Reworking a nanobody's loops against a DUF922 domain-containing protein

The starting design is a nanobody modelled against a DUF922 domain-containing protein from Acidobacteriota, with CDR2 and CDR3 making most of the contact. All structures and binding effects described here are computed predictions; none has been measured.

Target sequence: MRPNHRLPQNSPLKFVFPKITLAKQFARTRIDFSHFLKRRIFQMAITIRATPSTLTWANFTVTANQILDPADGTLVDAYTSFNYNLPNLPPRKVSGRLYFPDPWNISITPKAQVWTSVTQTAALLSHEQWHYDVGIVTGRALVRRLASASGATMGEMLSILNEAVTLHFHTRAGILQKRYDKDTRHGTNAYYQKIWKDRMTQCLANPKADQIGGFWL

Starting nanobody sequence: QVQLVESGGGLAQAGGSLRLSCAASGRTLSTYNMAWFRQPPGKEREFVAAGFSRYDYSYYADSVKGRFTISRDNAKNTVYLQMNSLKPEDTAVYYCAAAGVLSLKFPGNYDYWGQGTQVTVSS

Predicted starting complex, target first:
């Protein structure tokens, strides 16, 4: 019997596993989970690191007055967004082309304020957590864009980075932040709070998500 | 921790040139990403230019490419913006900014800011 063909079955896998499904699998076989996960999510060698991942009220700056939401002019009890840090690591060179660093940990930190007179409830904190989670999920979409990008010069790399950050962290995140507050009435509509919370939970569980609730990430 | 002071603004005619300076004190600029932003009358602050000193690299907003040059002199702890072929649209308050991380064109990621210097370009 002759082996008479080549099959592409030994080709590198270029897809990202669902993070939750993969983590469940390897929780039962502890050895090499970290190594296997790194190989299976090679396209995620650029990572989003949220510090913290879960908000507490200690993450909020207390204000003397209600906060003016610049998006709609509403005075609100709490206002949350995110900051992002892009570490100073050199690009990789591969055959005369530049690629983003590997590893490269893009950090997300809270940008959060709460009015001193407001009762700091779990419900309000959950509403604000969603605003913070936008940085995580739009950041994952940014990471996928950067992982496939290359340029001939540092100028091209910085232009690619500027465009990606503008699109994901500013344009798309801004649309999501506004739509969420419109639907939830700044956290006072429990029906839409649950809908958007469930959507964010599903989105956080899928590192390949490119949409939430029909909106681009 | 870092203090930035801009100078060199003033009145120029269209087609003219100005050179802005941003002197730093408190810490050296050698490891900071440096940028110039501007705020035109009645408009939001906008990006002008950035320099990444570790890699001797600069990038510019499209509206100023080929006309403006960011540079630095680490011995003088100073960053410059050479502005040539000035247009009335360049009229703004110009701000120098510094960050320890890649902050690109996004003002929210710069840790230190100067007070600004007025540039006015007449027709």
């Amino acid at each position: 019997m002759r082996p008479n063909h080549r099959l592409p079955q030994n080709s590198p896998l270029k897809f990202v596993f669902p993070k939750i499904t993969l983590a469940k699998q390897f929780a039962r076989t502890r050895i090499d989970f970290s190594h296997f996960l790194k190989r299976r999510i090679f396209q995620m060698a650029i990572t989003i690191r949220a510090t913290p991942s879960t908000l507490t009220w200690a993450n909020f700056t207390v204000t003397a007055n209600q906060i003016l939401d610049p998006a709609d002019g509403t005075l609100v009890d709490a206002y949350t967004s995110f900051n992002y840090n892009l570490p100073n690591l050199p690009p990789r060179k591969v055959s005369g082309r530049l690629y983003f660093p590997d590893p490269w940990n893009i950090s997300i930190t809270p940008k959060a304020q709460v009015w001193t007179s407001v009762t700091q409830t779990a419900a309000l904190l959950s509403h604000e957590q969603w605003h913070y989670d936008v940085g995580i999920v739009t950041g994952r979409a940014l990471v996928r864009r950067l992982a496939s990008a290359s340029g001939a010069t540092m100028g091209e790399m910085l232009s690619i980075l500027n465009e990606a950050v503008t699109l994901h962290f500013h344009t798309r995140a801004g649309i999501l932040q506004k739509r969420y507050d419109k639907d939830t009435r700044h956290g006072t509509n429990a029906y839409y709070q649950k809908i958007w919370k469930d959507r964010m939970t599903q989105c956080l569980a899928n590192p390949k998500a490119d949409q939430i609730g029909g909106f681009w990430l | 921790q870092v203090q930035l002071v801009e100078s060199g603004g003033g009145l120029a005619q269209a087609g003219g040139s100005l050179r802005l300076s941003c002197a730093a004190s408190g810490r050296t600029l050698s490891t900071y990403n440096m940028a110039w932003f501007r705020q035109p009358p009645g408009k939001e602050r906008e990006f002008v230019a950035a320099g990444f000193s570790r890699y001797d690299y600069s990038y510019y907003a499209d509206s100023v490419k080929g006309r403006f040059t960011i540079s630095r002199d680490n011995a003088k702890n100073t960053v410059y913006l050479q502005m040539n072929s000035l247009k009335p649209e360049d009229t703004a308050v110009y701000y120098c900014a510094a960050a320890g991380v890649l902050s690109l064109k996004f003002p929210g990621n710069y840790d230190y800011w100067g007070q600004g210097t007025q540039v006015t370009v007449s027709s």

The modelled binding site has two sides. One is a loop, L86 to P91, with Y84 and N85 on the strand just before it. The other is helical, running from M154 to H170. In CDR3, the binder's L102 pairs backbone to backbone with the target's L86, L104 packs on L86, L161, N162 and V165, and F106 packs on V165, T166 and H170. The binder's N109 hydrogen-bonds to Y84. In CDR2, Y57 lies on M154, G155 and L158, while Y59 rests on N162. The binder's N33, in CDR1, hydrogen-bonds to the target's N88. Each variant below is compared with the working design, meaning the best so far.

The first variant combines F52H and Y59F in CDR2 with L102D and F106E in CDR3. Its computed binding goes down by a large margin, and the working design stays as it was. L102 and F106 had packed on the target's L86 and V165, among others; the new model gives no reliable placement for any of the four replacements. Putting acids where two nonpolar side chains sat is a likely problem, though the four changes cannot be separated.

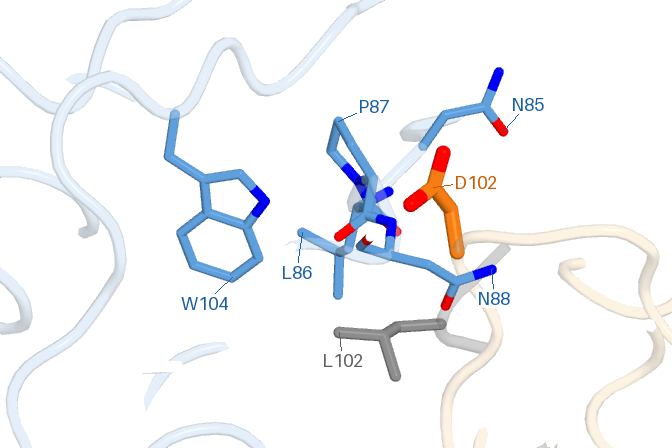
L102D in the binder, with the variant laid onto the earlier design's pose: old side chain gray, new one orange, and the target's N85, L86, P87, N88 and W104 blue. Throughout, dashed lines are the polar contacts of just the one model drawn; the text counts only contacts that most of the models share.

The next variant carries F52G, Y55N and Y59Q in CDR2 and L104Y in CDR3. It is expected to be a far weaker binder, so it is set aside. L104 had filled a largely nonpolar patch formed by the target's L86, L161, N162 and V165, and Y59 had covered N162. Again no trustworthy pose emerges. The set as a whole trades nonpolar surface for polarity, which may be the cost, but no single replacement can be blamed.

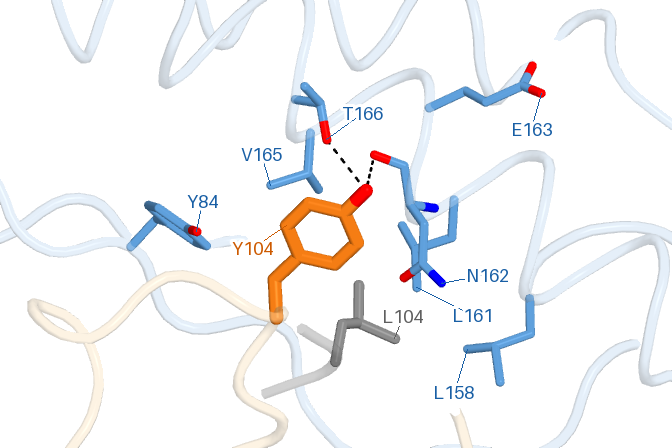
L104Y in the binder, with the target's Y84, L158, L161, N162, E163, V165 and T166.

F106S is tried alone, still on the starting design. Computed binding drops sharply, and F106 is kept. That phenylalanine had packed on the target's V165, T166 and H170, and with serine the model no longer places the residue dependably. Because nothing else changed, the loss belongs to this replacement. Serine is probably too small and too polar to stand in for the aromatic ring.

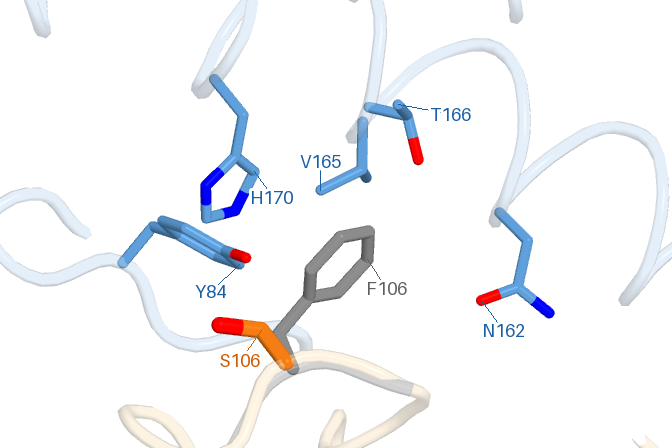
F106S in the binder, with the variant laid onto the earlier design's pose, and the target's Y84, N162, V165, T166 and H170.

L104F, also a single replacement, makes for a stronger predicted binder and becomes the working design. The ring keeps the target's L86, L161 and N162 and exchanges V165 for L158. Around it, the binder's Y55 now packs on L158, L102 on P87 and K105 on T166. Phenylalanine is bulkier than leucine yet still nonpolar, which probably suits this patch in the present surroundings.

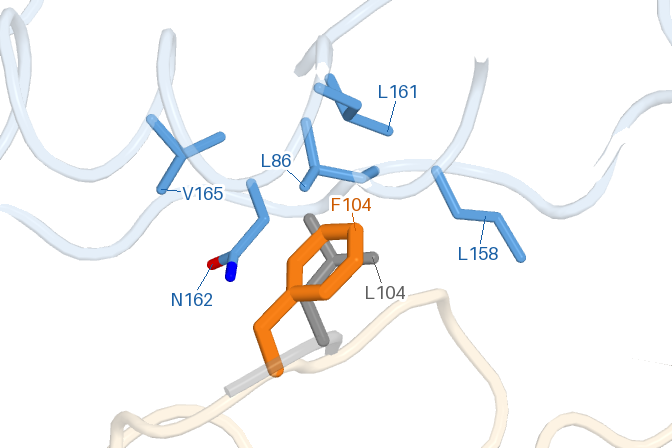
L104F in the binder, with the target's L86, L158, L161, N162 and V165.

Y59M in CDR2 comes together with N109Q in CDR3. Computed binding goes up, and both are carried forward. M59 still packs on the target's N162 but gives up the tyrosine's hydrogen bond to it. Q109 keeps packing on Y84 and hydrogen-bonding to it, while losing a second bond to that residue's backbone. The listed contacts shrink slightly, so they do not explain the gain, nor do they show which replacement matters.

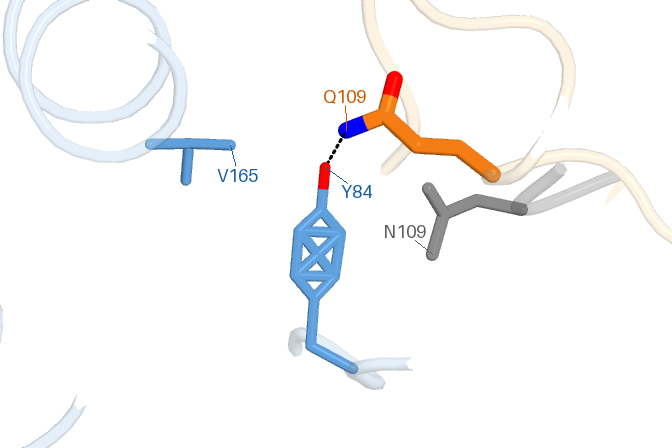
N109Q in the binder, with the target's Y84 and V165.

The following variant makes four changes: Y55W, F104W, F106Q and Q109Y. It is predicted to bind far more weakly, and the working design stands. Y55 had hydrogen-bonded to the backbone of the target's L89 and packed on L89, M154 and L158; F106 had packed on T166 and H170. None of the new side chains settles into a reliable position. Q106 is a plausible contributor, since it too replaces the ring with a polar group, but the set does not isolate it.

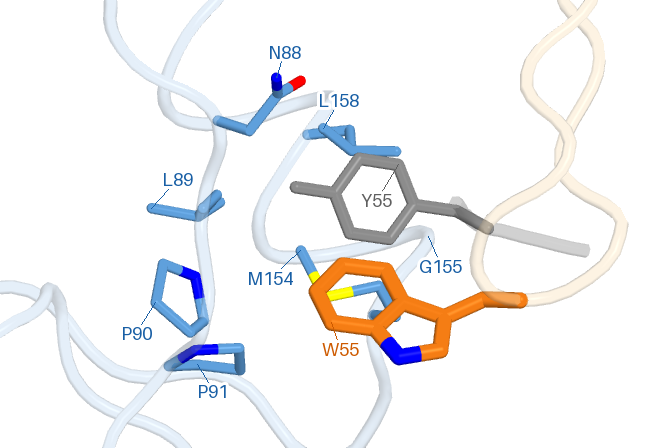
Y55W in the binder, with the variant laid onto the earlier design's pose, and the target's N88, L89, P90, P91, M154, G155 and L158.

Y55V, Y57K and F104L are then made together. Computed binding falls a long way, and all three are dropped. V55 touches only the target's M154, losing L89 and L158, while K57 keeps its packing on G155 and L158. L104 returns to V165 and leaves L158. Valine is probably too short to replace the reach of tyrosine at 55, though the other changes may share the blame.

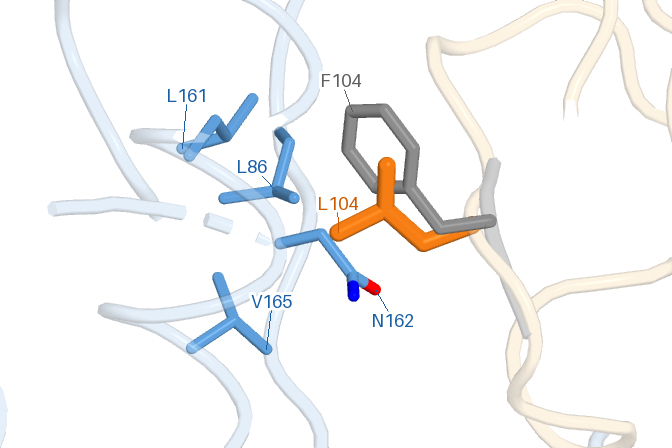
F104L in the binder, with the old binder laid onto the new pose, and the target's L86, L161, N162 and V165.

Y55W is paired with K105T. This variant is expected to be a weaker binder, by a clear but not extreme margin, and is not kept. W55 spreads over the target's P90, P91, M157, L158 and L161, yet T105 only grazes N162, where K105 had packed on T166. The binder's L102 also leaves P87 and N88. The shorter threonine may simply fall short of the target in this arrangement.

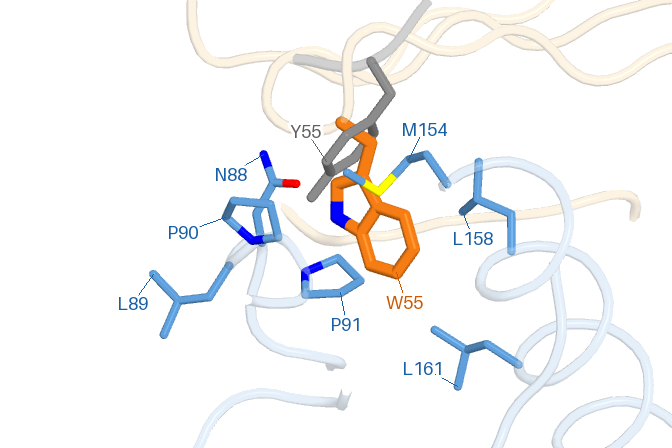
Y55W in the binder, made alongside K105T, with the target's N88, L89, P90, P91, M154, L158 and L161.

The same two replacements, Y55W and K105T, return with F104L added. Now computed binding goes up, and all three enter the working design. W55 covers the target's P90, P91, M154, M157, L158 and L161. T105 hydrogen-bonds to N162 through both backbone and side chain, and F106 reaches N162 as well. Only F104L separates this variant from the one before, so leucine is the better partner here; its smaller size may leave room for its neighbors to settle.

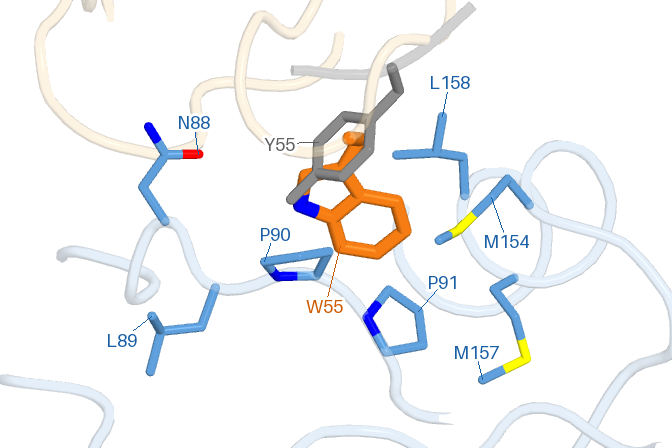
Y55W in the binder, made alongside F104L and K105T, with the target's N88, L89, P90, P91, M154, M157 and L158.

W55L, Y57V, T105K and Q109L follow as a set. The result is a much weaker predicted binder, and none is kept. L55 and V57 each shrink to a single contact, the target's M154. K105 packs on N162 without the threonine's hydrogen bonds, and L109 packs on Y84 without the glutamine's. Loss of aromatic surface in CDR2 is a likely factor, though four changes are mixed together.

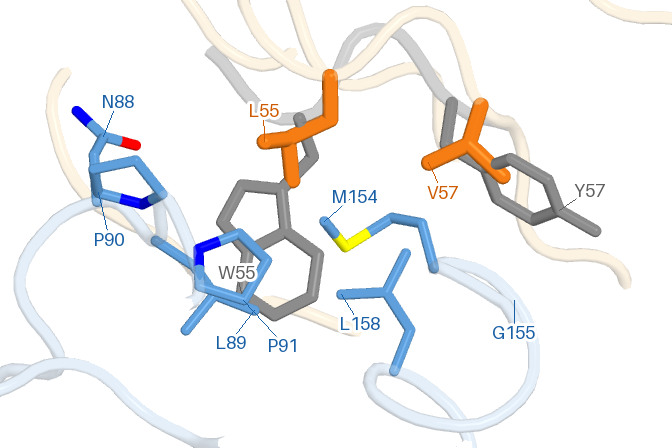
W55L and Y57V in the binder, with the target's N88, L89, P90, P91, M154, G155 and L158.

G100L and L104Q, both in CDR3, are made together. Computed binding falls heavily, and the working design is unchanged. Residue 100 only brushes the target's N88 before and after. Q104 gains a side-chain hydrogen bond to the backbone of L158 but no longer packs on L86, and nearby T105 loses its backbone bond to N162. A polar amide probably fits poorly in this mostly nonpolar patch, though G100L may also contribute.

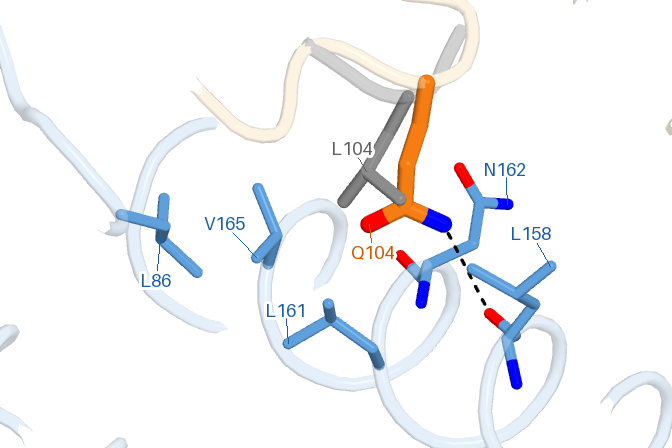
L104Q in the binder, with the target's L86, L158, L161, N162 and V165.

M34V in CDR1, S53R and D56G in CDR2, and V101K in CDR3 are combined. The variant is expected to be a stronger binder, and all four are carried forward. Positions 34, 53 and 56 have no steady target contact before or after, and K101 packs on the target's N85 just as V101 did. The backbone of G100 gains a hydrogen bond to N88, while Q109 loses one to the backbone of Y84. These small shifts do not account for the gain, and no single replacement can claim it.

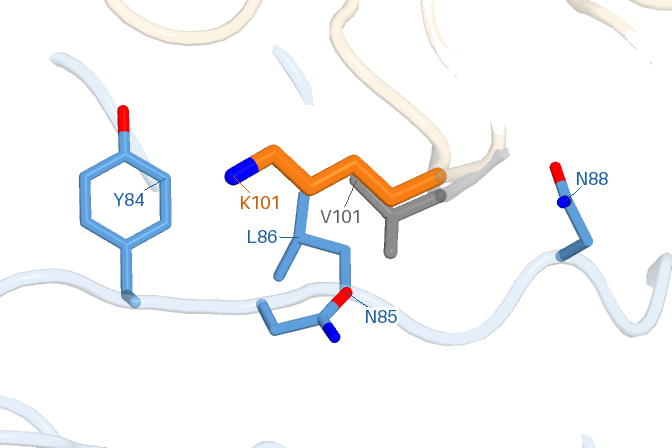
V101K in the binder, with the target's Y84, N85, L86 and N88.

W55E is paired with F106M. Computed binding goes down by a wide margin, so W55 and F106 remain. E55 touches only the target's M154, where W55 had lain across P90, P91, M157, L158 and L161. M106 holds T166 and H170 but lets go of N162 and V165. Hydrogen bonds from the binder's N33 and G100 to N88 vanish too. A charged side chain is probably a poor substitute for an aromatic one beside these prolines and leucines.

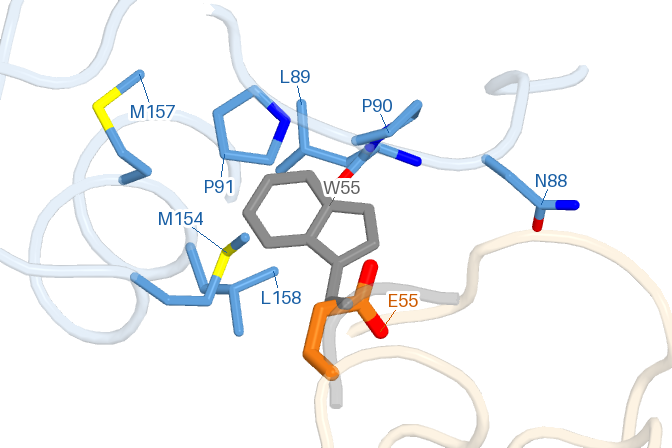
W55E in the binder, with the target's N88, L89, P90, P91, M154, M157 and L158.

Y57F is a single replacement that removes only a hydroxyl group. Computed binding is essentially unchanged, and the working design keeps Y57. Either ring packs on the target's M154, G155 and L158, which suggests that the hydroxyl adds little here.

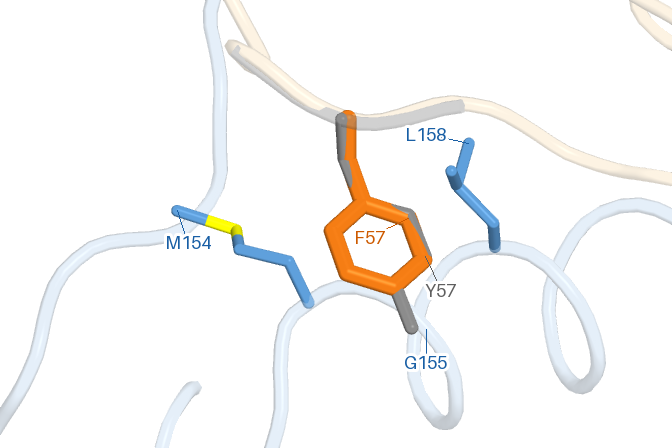
Y57F in the binder, with the target's M154, G155 and L158.

Y57A comes with L104W. This is predicted to be a far weaker binder, and neither change is kept. A57 retains only the target's M154. W104 reaches Y84 and V165 but gives up N162, and it also packs against the binder's own L102. Hydrogen bonds to N88 from the binder's N33, W55 and G100 disappear. Tryptophan may be too bulky at 104, though the loss of the ring at 57 is mixed into the same result.

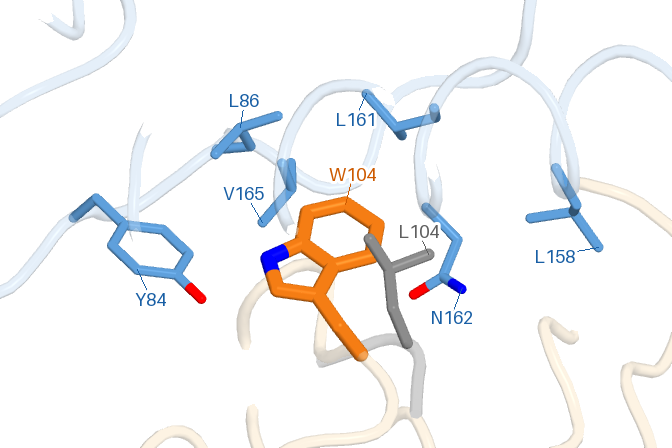
L104W in the binder, with the target's Y84, L86, L158, L161, N162 and V165.

The best design overall is therefore the one that took up M34V, S53R, D56G and V101K. Against the start it also carries Y55W, Y59M, K105T and N109Q, while position 104 is back to its original leucine. Its computed binding is far better than that of the starting design.

Final nanobody sequence: QVQLVESGGGLAQAGGSLRLSCAASGRTLSTYNVAWFRQPPGKEREFVAAGFRRWGYSMYADSVKGRFTISRDNAKNTVYLQMNSLKPEDTAVYYCAAAGKLSLTFPGQYDYWGQGTQVTVSS

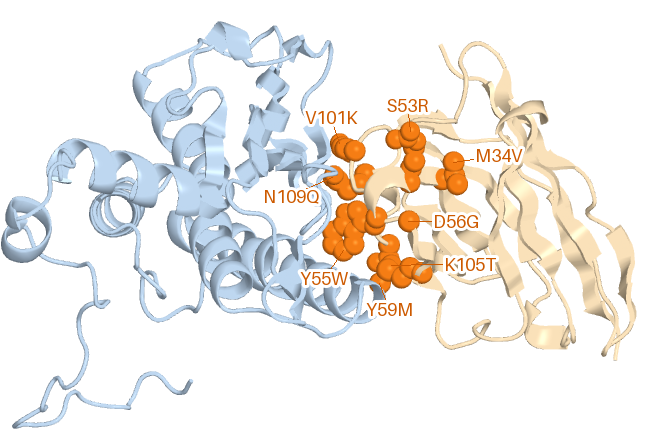
The whole final complex, with the target pale blue, the binder pale orange, and the side chains that differ from the start shown as orange spheres.

What the predictions favor for this target is a broad, mostly nonpolar contact framed by a few hydrogen bonds. At binder position 106, keep phenylalanine against the target's V165, T166 and H170: serine alone is costly, and glutamate, glutamine and methionine appear only in losing sets. Position 104 wants a nonpolar side chain of moderate size. Phenylalanine wins beside Y55 and K105, leucine beside W55 and T105, and the sets with tyrosine, tryptophan or glutamine all lose. Position 55 favors tryptophan over the target's prolines and helix, but only with the right neighbors; the smaller or charged replacements tried there come in losing combinations. At 57, an aromatic ring is enough, with or without its hydroxyl. T105 looks useful when it can hydrogen-bond to the target's N162, and L102 is best left nonpolar against L86. M59 and Q109 arrived together, as did the changes at 34, 53, 56 and 101, so their separate worth stays open. Above all, avoid putting charge or strong polarity into the nonpolar patches, and judge a replacement with its neighbors, since the same side chain can help in one setting and hurt in another.